The target is a translation elongation factor EFTu/EF1A C-terminal domain-containing protein from Gammaproteobacteria.

Target sequence: MPVEDKWYSIKVEAIVSLLPASESGRVNGITSGYRPNHNFGGPENVEMRMGQITVQNNEWITPGESKPVKIHFIMPDGYVVDLFPGLIWRIQEGGNLVGSGKITKLISSDVPVN

Starting nanobody (VHH), numbered sequentially along the chain: QVQLVESGGGLVQAGGSLRLSCAASGYTDSIFVIGWFRQAPGKEREGVAAMFWDGSSSLYADSVKGRFTISRDKGKNTVYLQMDSLKPEDTATYYCAALLKDPDGRLSQQWGQGTQVTVSS

All structures and binding changes here are computed predictions, not laboratory observations.

Round 1. In the starting nanobody, Phe52 of CDR2 rests against target Arg35, Met50 and Gly51. Does the swap Phe52Trp improve predicted binding, or is it a liability?

Result: It improves predicted binding. Trp52 keeps those contacts and adds target Gln52 and Ile74, while binder Gln109 picks up target Asn114. The larger indole ring probably covers more of the target's strand surface. This variant becomes the template, the best design so far, on which further swaps are made.

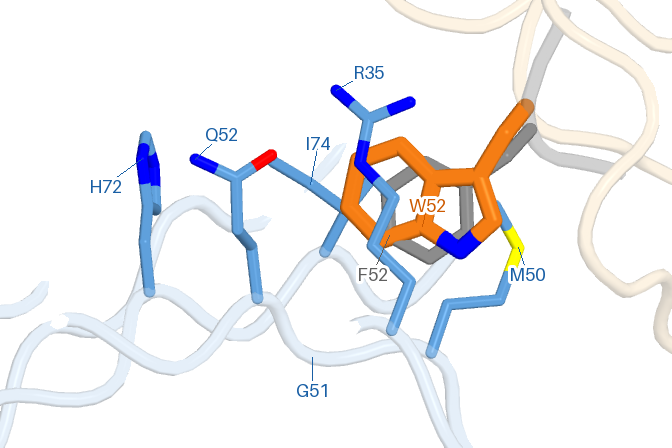
Phe52Trp, with the old side chain in gray, the new one in orange, and target residues including Arg35, Met50, Gln52 and Ile74 in blue. Throughout, dashed lines are the polar contacts of just the one model drawn; only those that persist from model to model count as bonds in the text.

Round 2. In CDR1, Val33 sits against target Trp7, Met50 and Ile74, and Gly35 just grazes that tryptophan. In what direction, if any, would Val33Leu+Gly35Leu move predicted binding?

Result: Sharply downward. The variant cannot be placed reliably on the target, so its contacts are unknown. Both swaps add bulk near target Trp7, which suggests crowding, though their effects cannot be separated. The template stays.

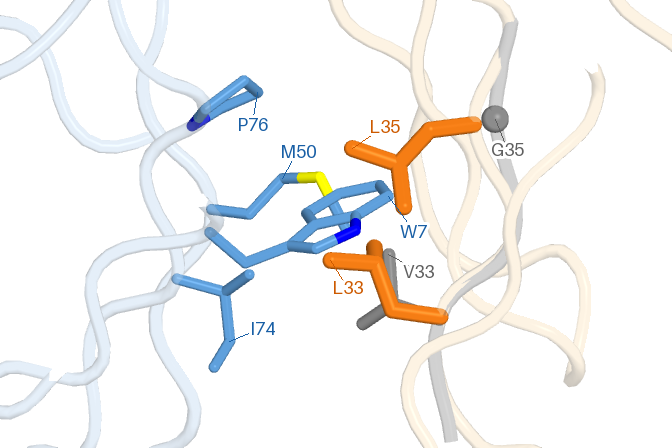
Val33Leu+Gly35Leu laid onto the template's pose, beside target Trp7, Met50, Ile74 and Pro76.

Round 3. Ser56 of CDR2 lightly brushes target Arg35, while Leu99 of CDR3 lies against target Trp7, Ile74 and Pro112. Up, down or flat: how does Ser56Tyr+Leu99Phe affect modelled binding?

Result: Far down, and no dependable binding arrangement emerges. Either aromatic ring may be too large for its surroundings, but there are no contacts to say which. Neither swap is kept.

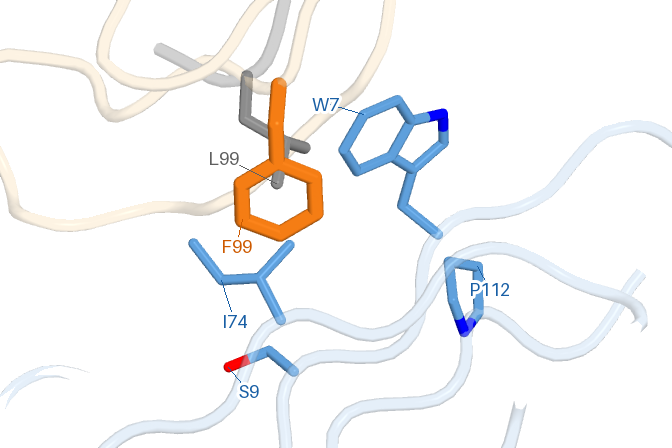
Leu99Phe with target Trp7, Ser9, Ile74 and Pro112.

Round 4. Gly35 of CDR1 and Ala98 of CDR3 each make only marginal contact with target Trp7. Does Gly35Asn+Ala98Gln improve complementarity at the interface?

Result: No, predicted binding worsens greatly, and the binder's placement becomes uncertain. Larger polar side chains may lack both room and hydrogen-bond partners here, although neither swap can be singled out. The template is unchanged.

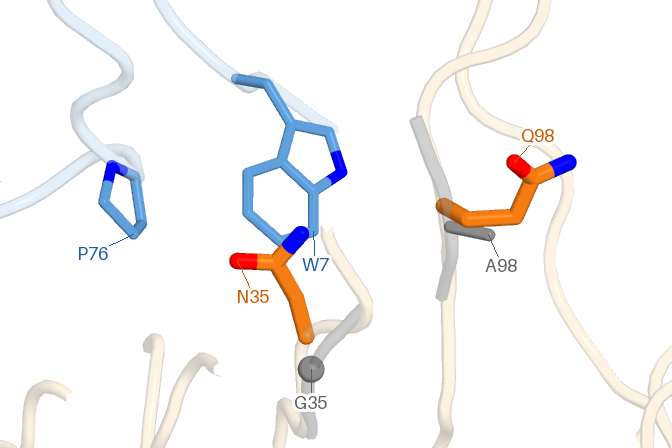
Gly35Asn+Ala98Gln superimposed on the template's pose, with target Trp7 and Pro76.

Round 5. Binder Val33 meets the hydrophobic side chains of target Trp7, Met50 and Ile74. Before Val33Thr goes on an order sheet, is it expected to hurt binding?

Result: Yes, predicted binding suffers badly, with no trustworthy model of the complex. Threonine has nearly the shape of valine but carries a hydroxyl in place of a methyl group. The likely cost is therefore burying a polar group against a greasy patch. Val33 stays.

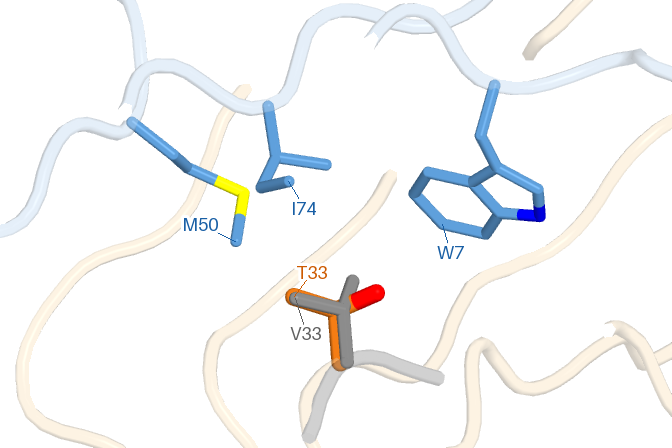
Val33Thr among target Trp7, Met50 and Ile74.

Round 6. Ala97, at the base of CDR3, touches target Trp7. Would Ala97Leu weaken or strengthen the binder's modelled grip?

Result: It weakens the modelled grip. Leu97 still touches the tryptophan, but binder Phe37 loses target Pro76 and binder Leu107 loses target Pro112. Binder Gln109 trades its hydrogen bond to the backbone of target Pro112 for one to that of target Lys6. The extra bulk seems to push neighboring contacts out of place, and the template keeps alanine.

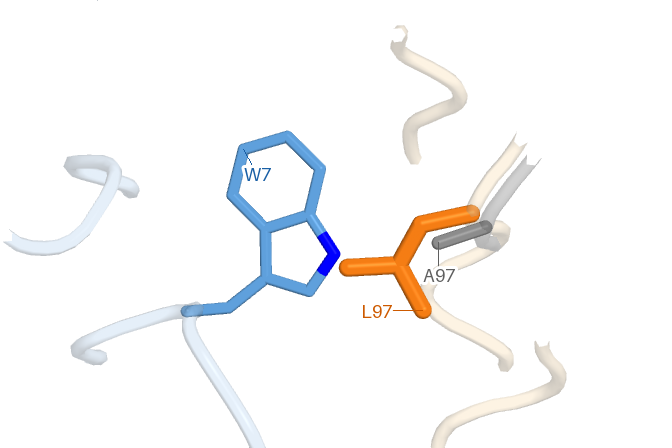
Ala97Leu next to target Trp7.

Round 7. In the template, Phe32 of CDR1 leans on target His72 and Ile74, and Leu99 of CDR3 on target Trp7, Ile74 and Pro112. Does Phe32Ile+Leu99Phe improve computed binding, or is it a liability?

Result: It is a predicted liability. Phe99 keeps leucine's partners and adds target Ser9 and His72, whereas Ile32 retains only target Ile74. Losing the ring at position 32 may be costly, or the new ring at 99 may fit awkwardly despite its wider reach. Both swaps are dropped.

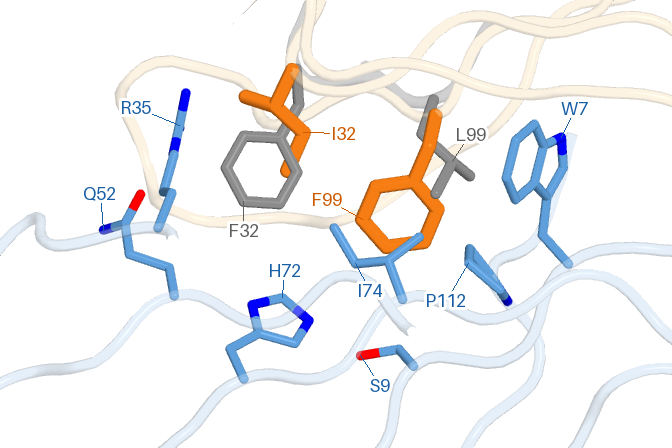
Phe32Ile+Leu99Phe with target residues including Trp7, Ser9, His72, Ile74 and Pro112.

Round 8. Leu107 of CDR3 nestles against target His72 and Pro112. In what direction, if any, would Leu107Ile move predicted binding?

Result: Steeply downward, leaving no reliable picture of the interface. Isoleucine matches leucine in size and hydrophobicity but branches nearer the backbone, so side-chain shape or loop conformation probably matters here. Leucine remains.

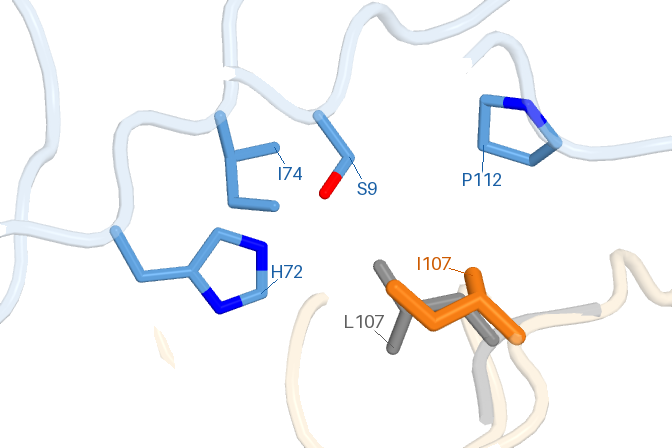
Leu107Ile beside target Ser9, His72, Ile74 and Pro112.

Round 9. Binder Ser56 only just reaches Arg35 in a target loop. Up, down or flat: what does Ser56Gln do to predicted binding?

Result: Up. Gln56 lies against target Arg35 and hydrogen-bonds to the backbone of target Gly33 and Arg35, and binder Asp54 also settles against that arginine. Elsewhere, binder Ala97 loses target Trp7, and binder Gln109 loses its hydrogen bonds to target Pro112 and Val113. Glutamine's length apparently brings its amide to backbone groups beyond serine's reach, outweighing those losses. Ser56Gln joins the template.

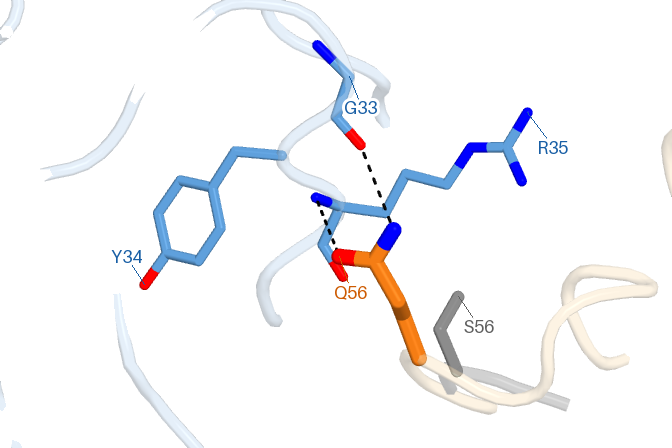
Ser56Gln alongside target Gly33, Tyr34 and Arg35.

Round 10. Gln109 of CDR3 now rests on target Trp7. Does Gln109Arg improve complementarity with the target?

Result: No, computed binding becomes much worse. Arg109 forms a salt bridge with target Asp5 and a hydrogen bond to the backbone of target Val3, but leaves the tryptophan. Polar contacts near a possibly flexible chain end may be poor compensation for that packing. The template keeps Gln109.

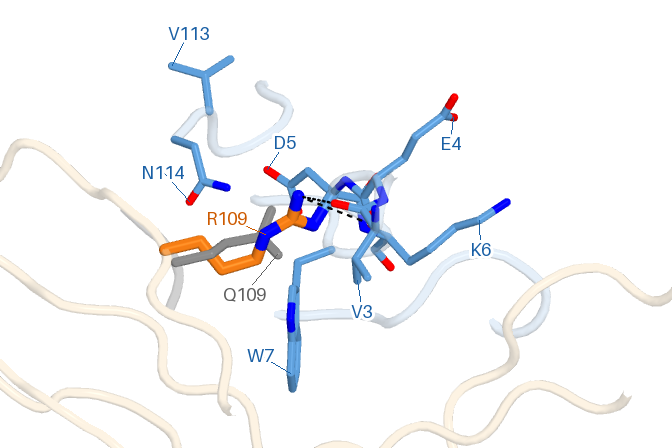
Gln109Arg with target residues including Val3, Asp5, Trp7 and Asn114.

Round 11. Leu59 of CDR2 contacts target Arg49, Met50 and Pro76, and Ser108 of CDR3 skims target Asn114. Before ordering Leu59Phe+Ser108Tyr, should one expect it to hurt binding?

Result: No, it helps predicted binding greatly. Phe59 keeps target Met50 and Pro76 and exchanges target Arg49 for Tyr79, while Tyr108 lies against target Val113. Binder Leu107 gains a backbone-to-backbone hydrogen bond with that valine, and binder Ala97 regains target Trp7. Against this, binder Gly47 loses its backbone hydrogen bond to target Tyr79, and binder Glu44 nears the like-charged target Asp77. The new rings plausibly extend the hydrophobic packing, though their separate shares are unknown. Both enter the template.

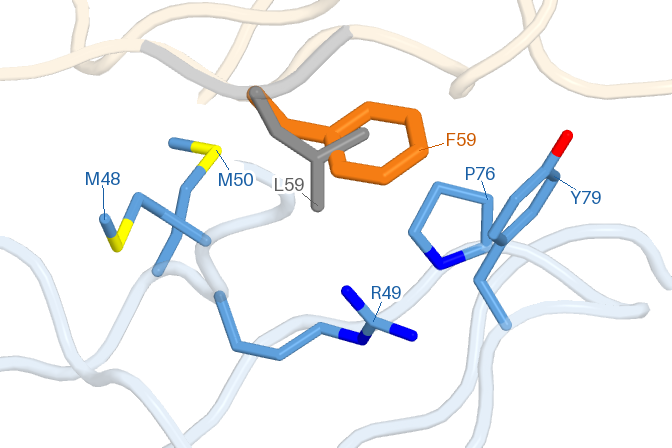
Leu59Phe among target Met48, Arg49, Met50, Pro76 and Tyr79.

Round 12. Binder Gly35 sits at the fringe of target Trp7, and binder Phe59 covers target Met50, Pro76 and Tyr79. Would Gly35Asp+Phe59Leu weaken or strengthen the predicted grip?

Result: It weakens the predicted grip severely, and no credible complex is found. Earlier templates accommodate Leu59, so a charge beside the target's tryptophan is the likelier cause, but losing the ring may contribute too. The template stands.

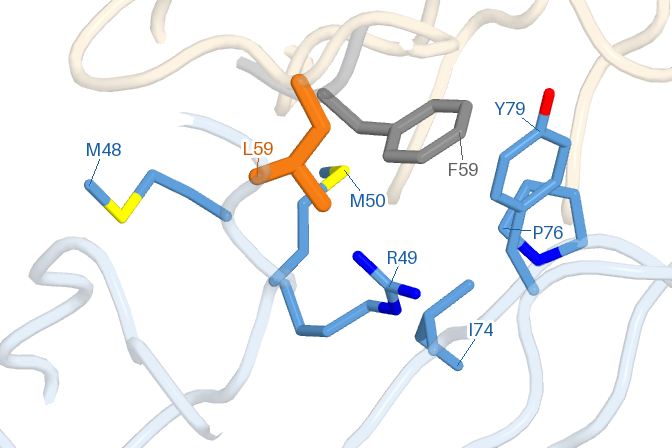
Phe59Leu, with the variant laid onto the template's pose, near target Met50, Pro76 and Tyr79.

Round 13. Ser58 of CDR2 makes glancing contact with target Asn37 and Met50. Does Ser58Gln improve modelled binding, or is it a liability?

Result: Neither; it is predicted to be about neutral. Gln58 brushes the same residues just as lightly, suggesting that this side chain points away from the interface. The template retains serine.

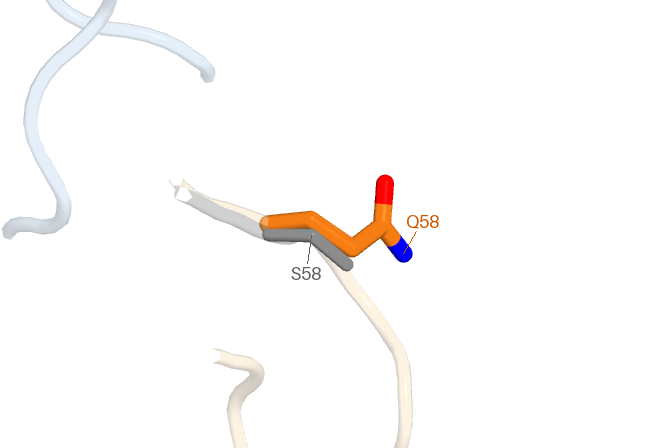
Ser58Gln, with no target residue near enough to be drawn.

Round 14. Binder Leu107 touches target His72 and Pro112, and its backbone hydrogen-bonds to that of target Val113. Which way, if any, would Leu107Phe move computed binding?

Result: Downward. Phe107 keeps all these contacts, and binder Gln109 even gains a hydrogen bond to target Asp5, so the contacts do not explain the decline. Together with Leu107Ile, this suggests a preference for leucine's particular shape. The swap is discarded.

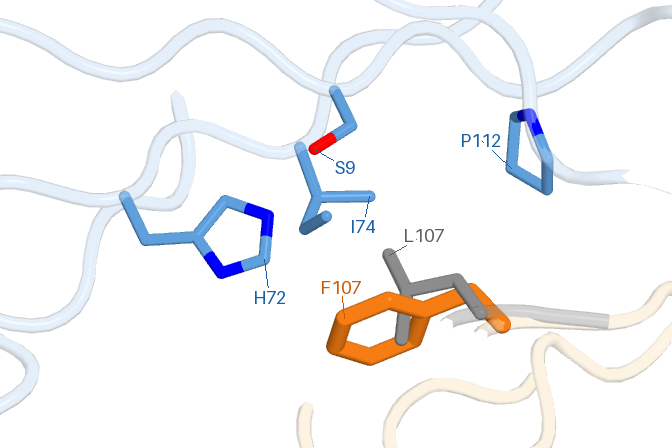
Leu107Phe with target Ser9, His72, Ile74 and Pro112.

Round 15. Arg106 of CDR3 has only a faint contact with target Val113. Up, down or flat: how does Arg106Ala affect predicted binding?

Result: Essentially flat. Ala106 has no persistent contact with the target, and the arginine's length and charge appear to contribute little. The template is left as it is.

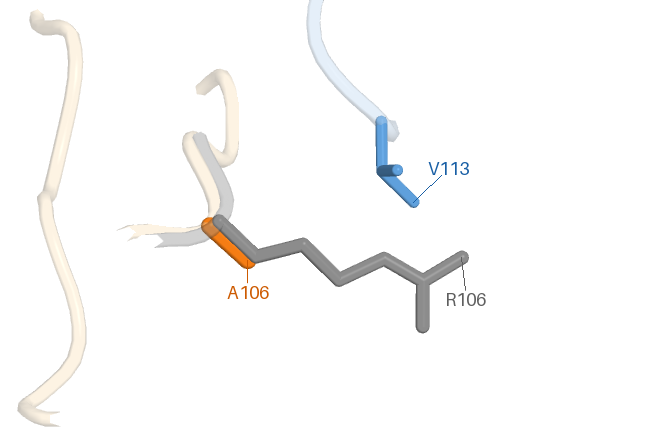
Arg106Ala near target Val113.

Round 16. Binder Trp52 spans target Arg35, Met50, Gly51, Gln52 and Ile74, while binder Ser58 grazes target Asn37 and Met50. Does Trp52Phe+Ser58Ala improve the fit at the interface?

Result: No, modelled binding worsens. Phe52 falls short of target Ile74, and Ala58 adds only a slight touch on target Met48. Binder Asp54 loses its packing and salt bridge with target Arg35, and binder Gln56 its hydrogen bond to target Gly33. Round 1 points to the smaller ring as the probable cause, though Ser58Ala is not tested alone. Neither swap is carried forward.

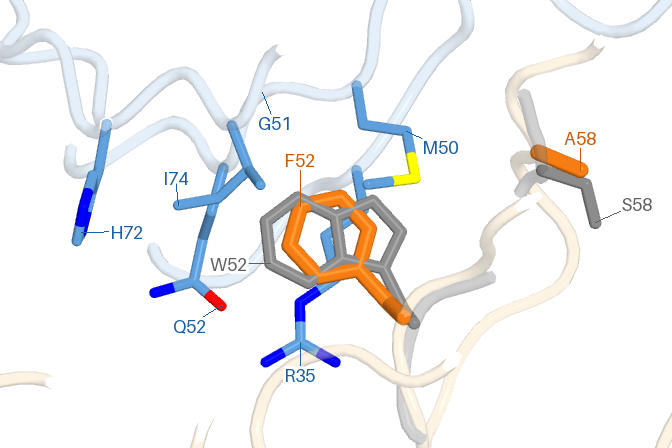
Trp52Phe+Ser58Ala with target residues including Arg35, Met50, Gln52 and Ile74.

Round 17. Binder Gly35, having no side chain, scarcely meets target Trp7. Before Gly35Glu is ordered, is it predicted to hurt binding?

Result: Yes, predicted binding suffers heavily, and the variant has no well-defined position on the target. Leucine, asparagine and aspartate here also accompany large losses, each alongside another swap. Since their chemistry varies so widely, lack of room is the simplest inference. Glycine stays.

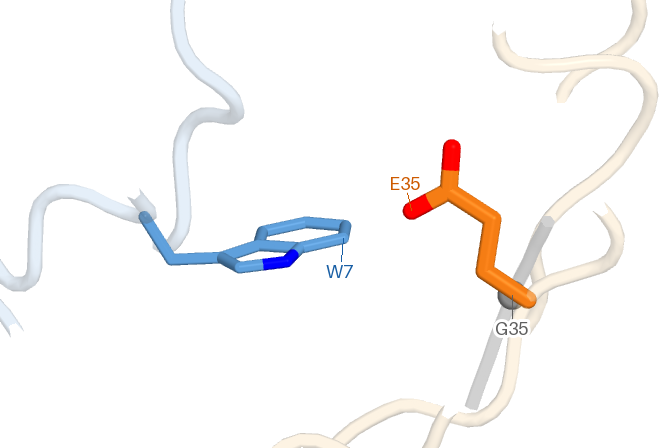
Gly35Glu beside target Trp7.

The best design overall is the template from round 11. It carries Phe52Trp+Ser56Gln+Leu59Phe+Ser108Tyr, has a confidently modelled interface, and is predicted to bind far better than the starting nanobody.

Final sequence: QVQLVESGGGLVQAGGSLRLSCAASGYTDSIFVIGWFRQAPGKEREGVAAMWWDGQSSFYADSVKGRFTISRDKGKNTVYLQMDSLKPEDTATYYCAALLKDPDGRLYQQWGQGTQVTVSS

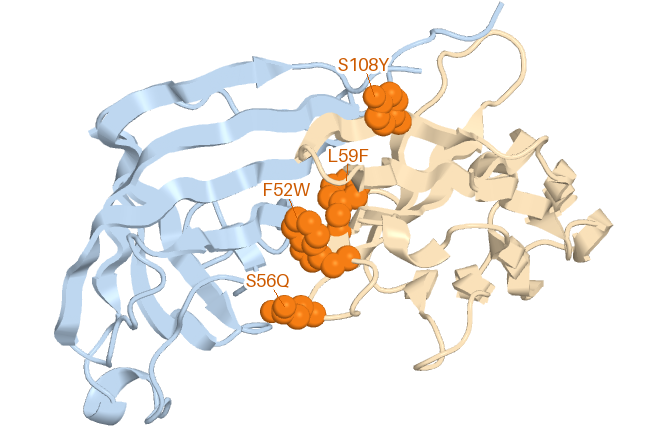
The whole final complex, with the target in pale blue, the binder in pale orange, and side chains that differ from the start as orange spheres.

The predictions favor a close, nonpolar fit around target Trp7, Met50, Ile74 and Pro76, supplied by binder Val33, Phe37, Ala50, Ala97 and Leu99, with glycine at binder position 35. They also favor leucine at binder position 107, against target His72 and Pro112, and glutamine over arginine at binder position 109, against target Trp7.

The predicted gains lie around this center. Binder position 52 suits a broad tryptophan ring that reaches target Ile74, and position 56 a glutamine long enough to hydrogen-bond to the backbone of target Gly33 and Arg35. Binder Phe59 and Tyr108 are favored as a pair, meeting target Tyr79 and Val113 respectively. Binder positions 58 and 106 appear tolerant, at least of the single swaps tried.

On the binder, the predictions argue against a side chain at position 35, a hydroxyl at 33, leucine's bulk at 97, and isoleucine or phenylalanine at 107. Phenylalanine at 99 is suspect too, though it is only tested in combination. Nor do they reward a new salt bridge that comes at the expense of packing against target Trp7.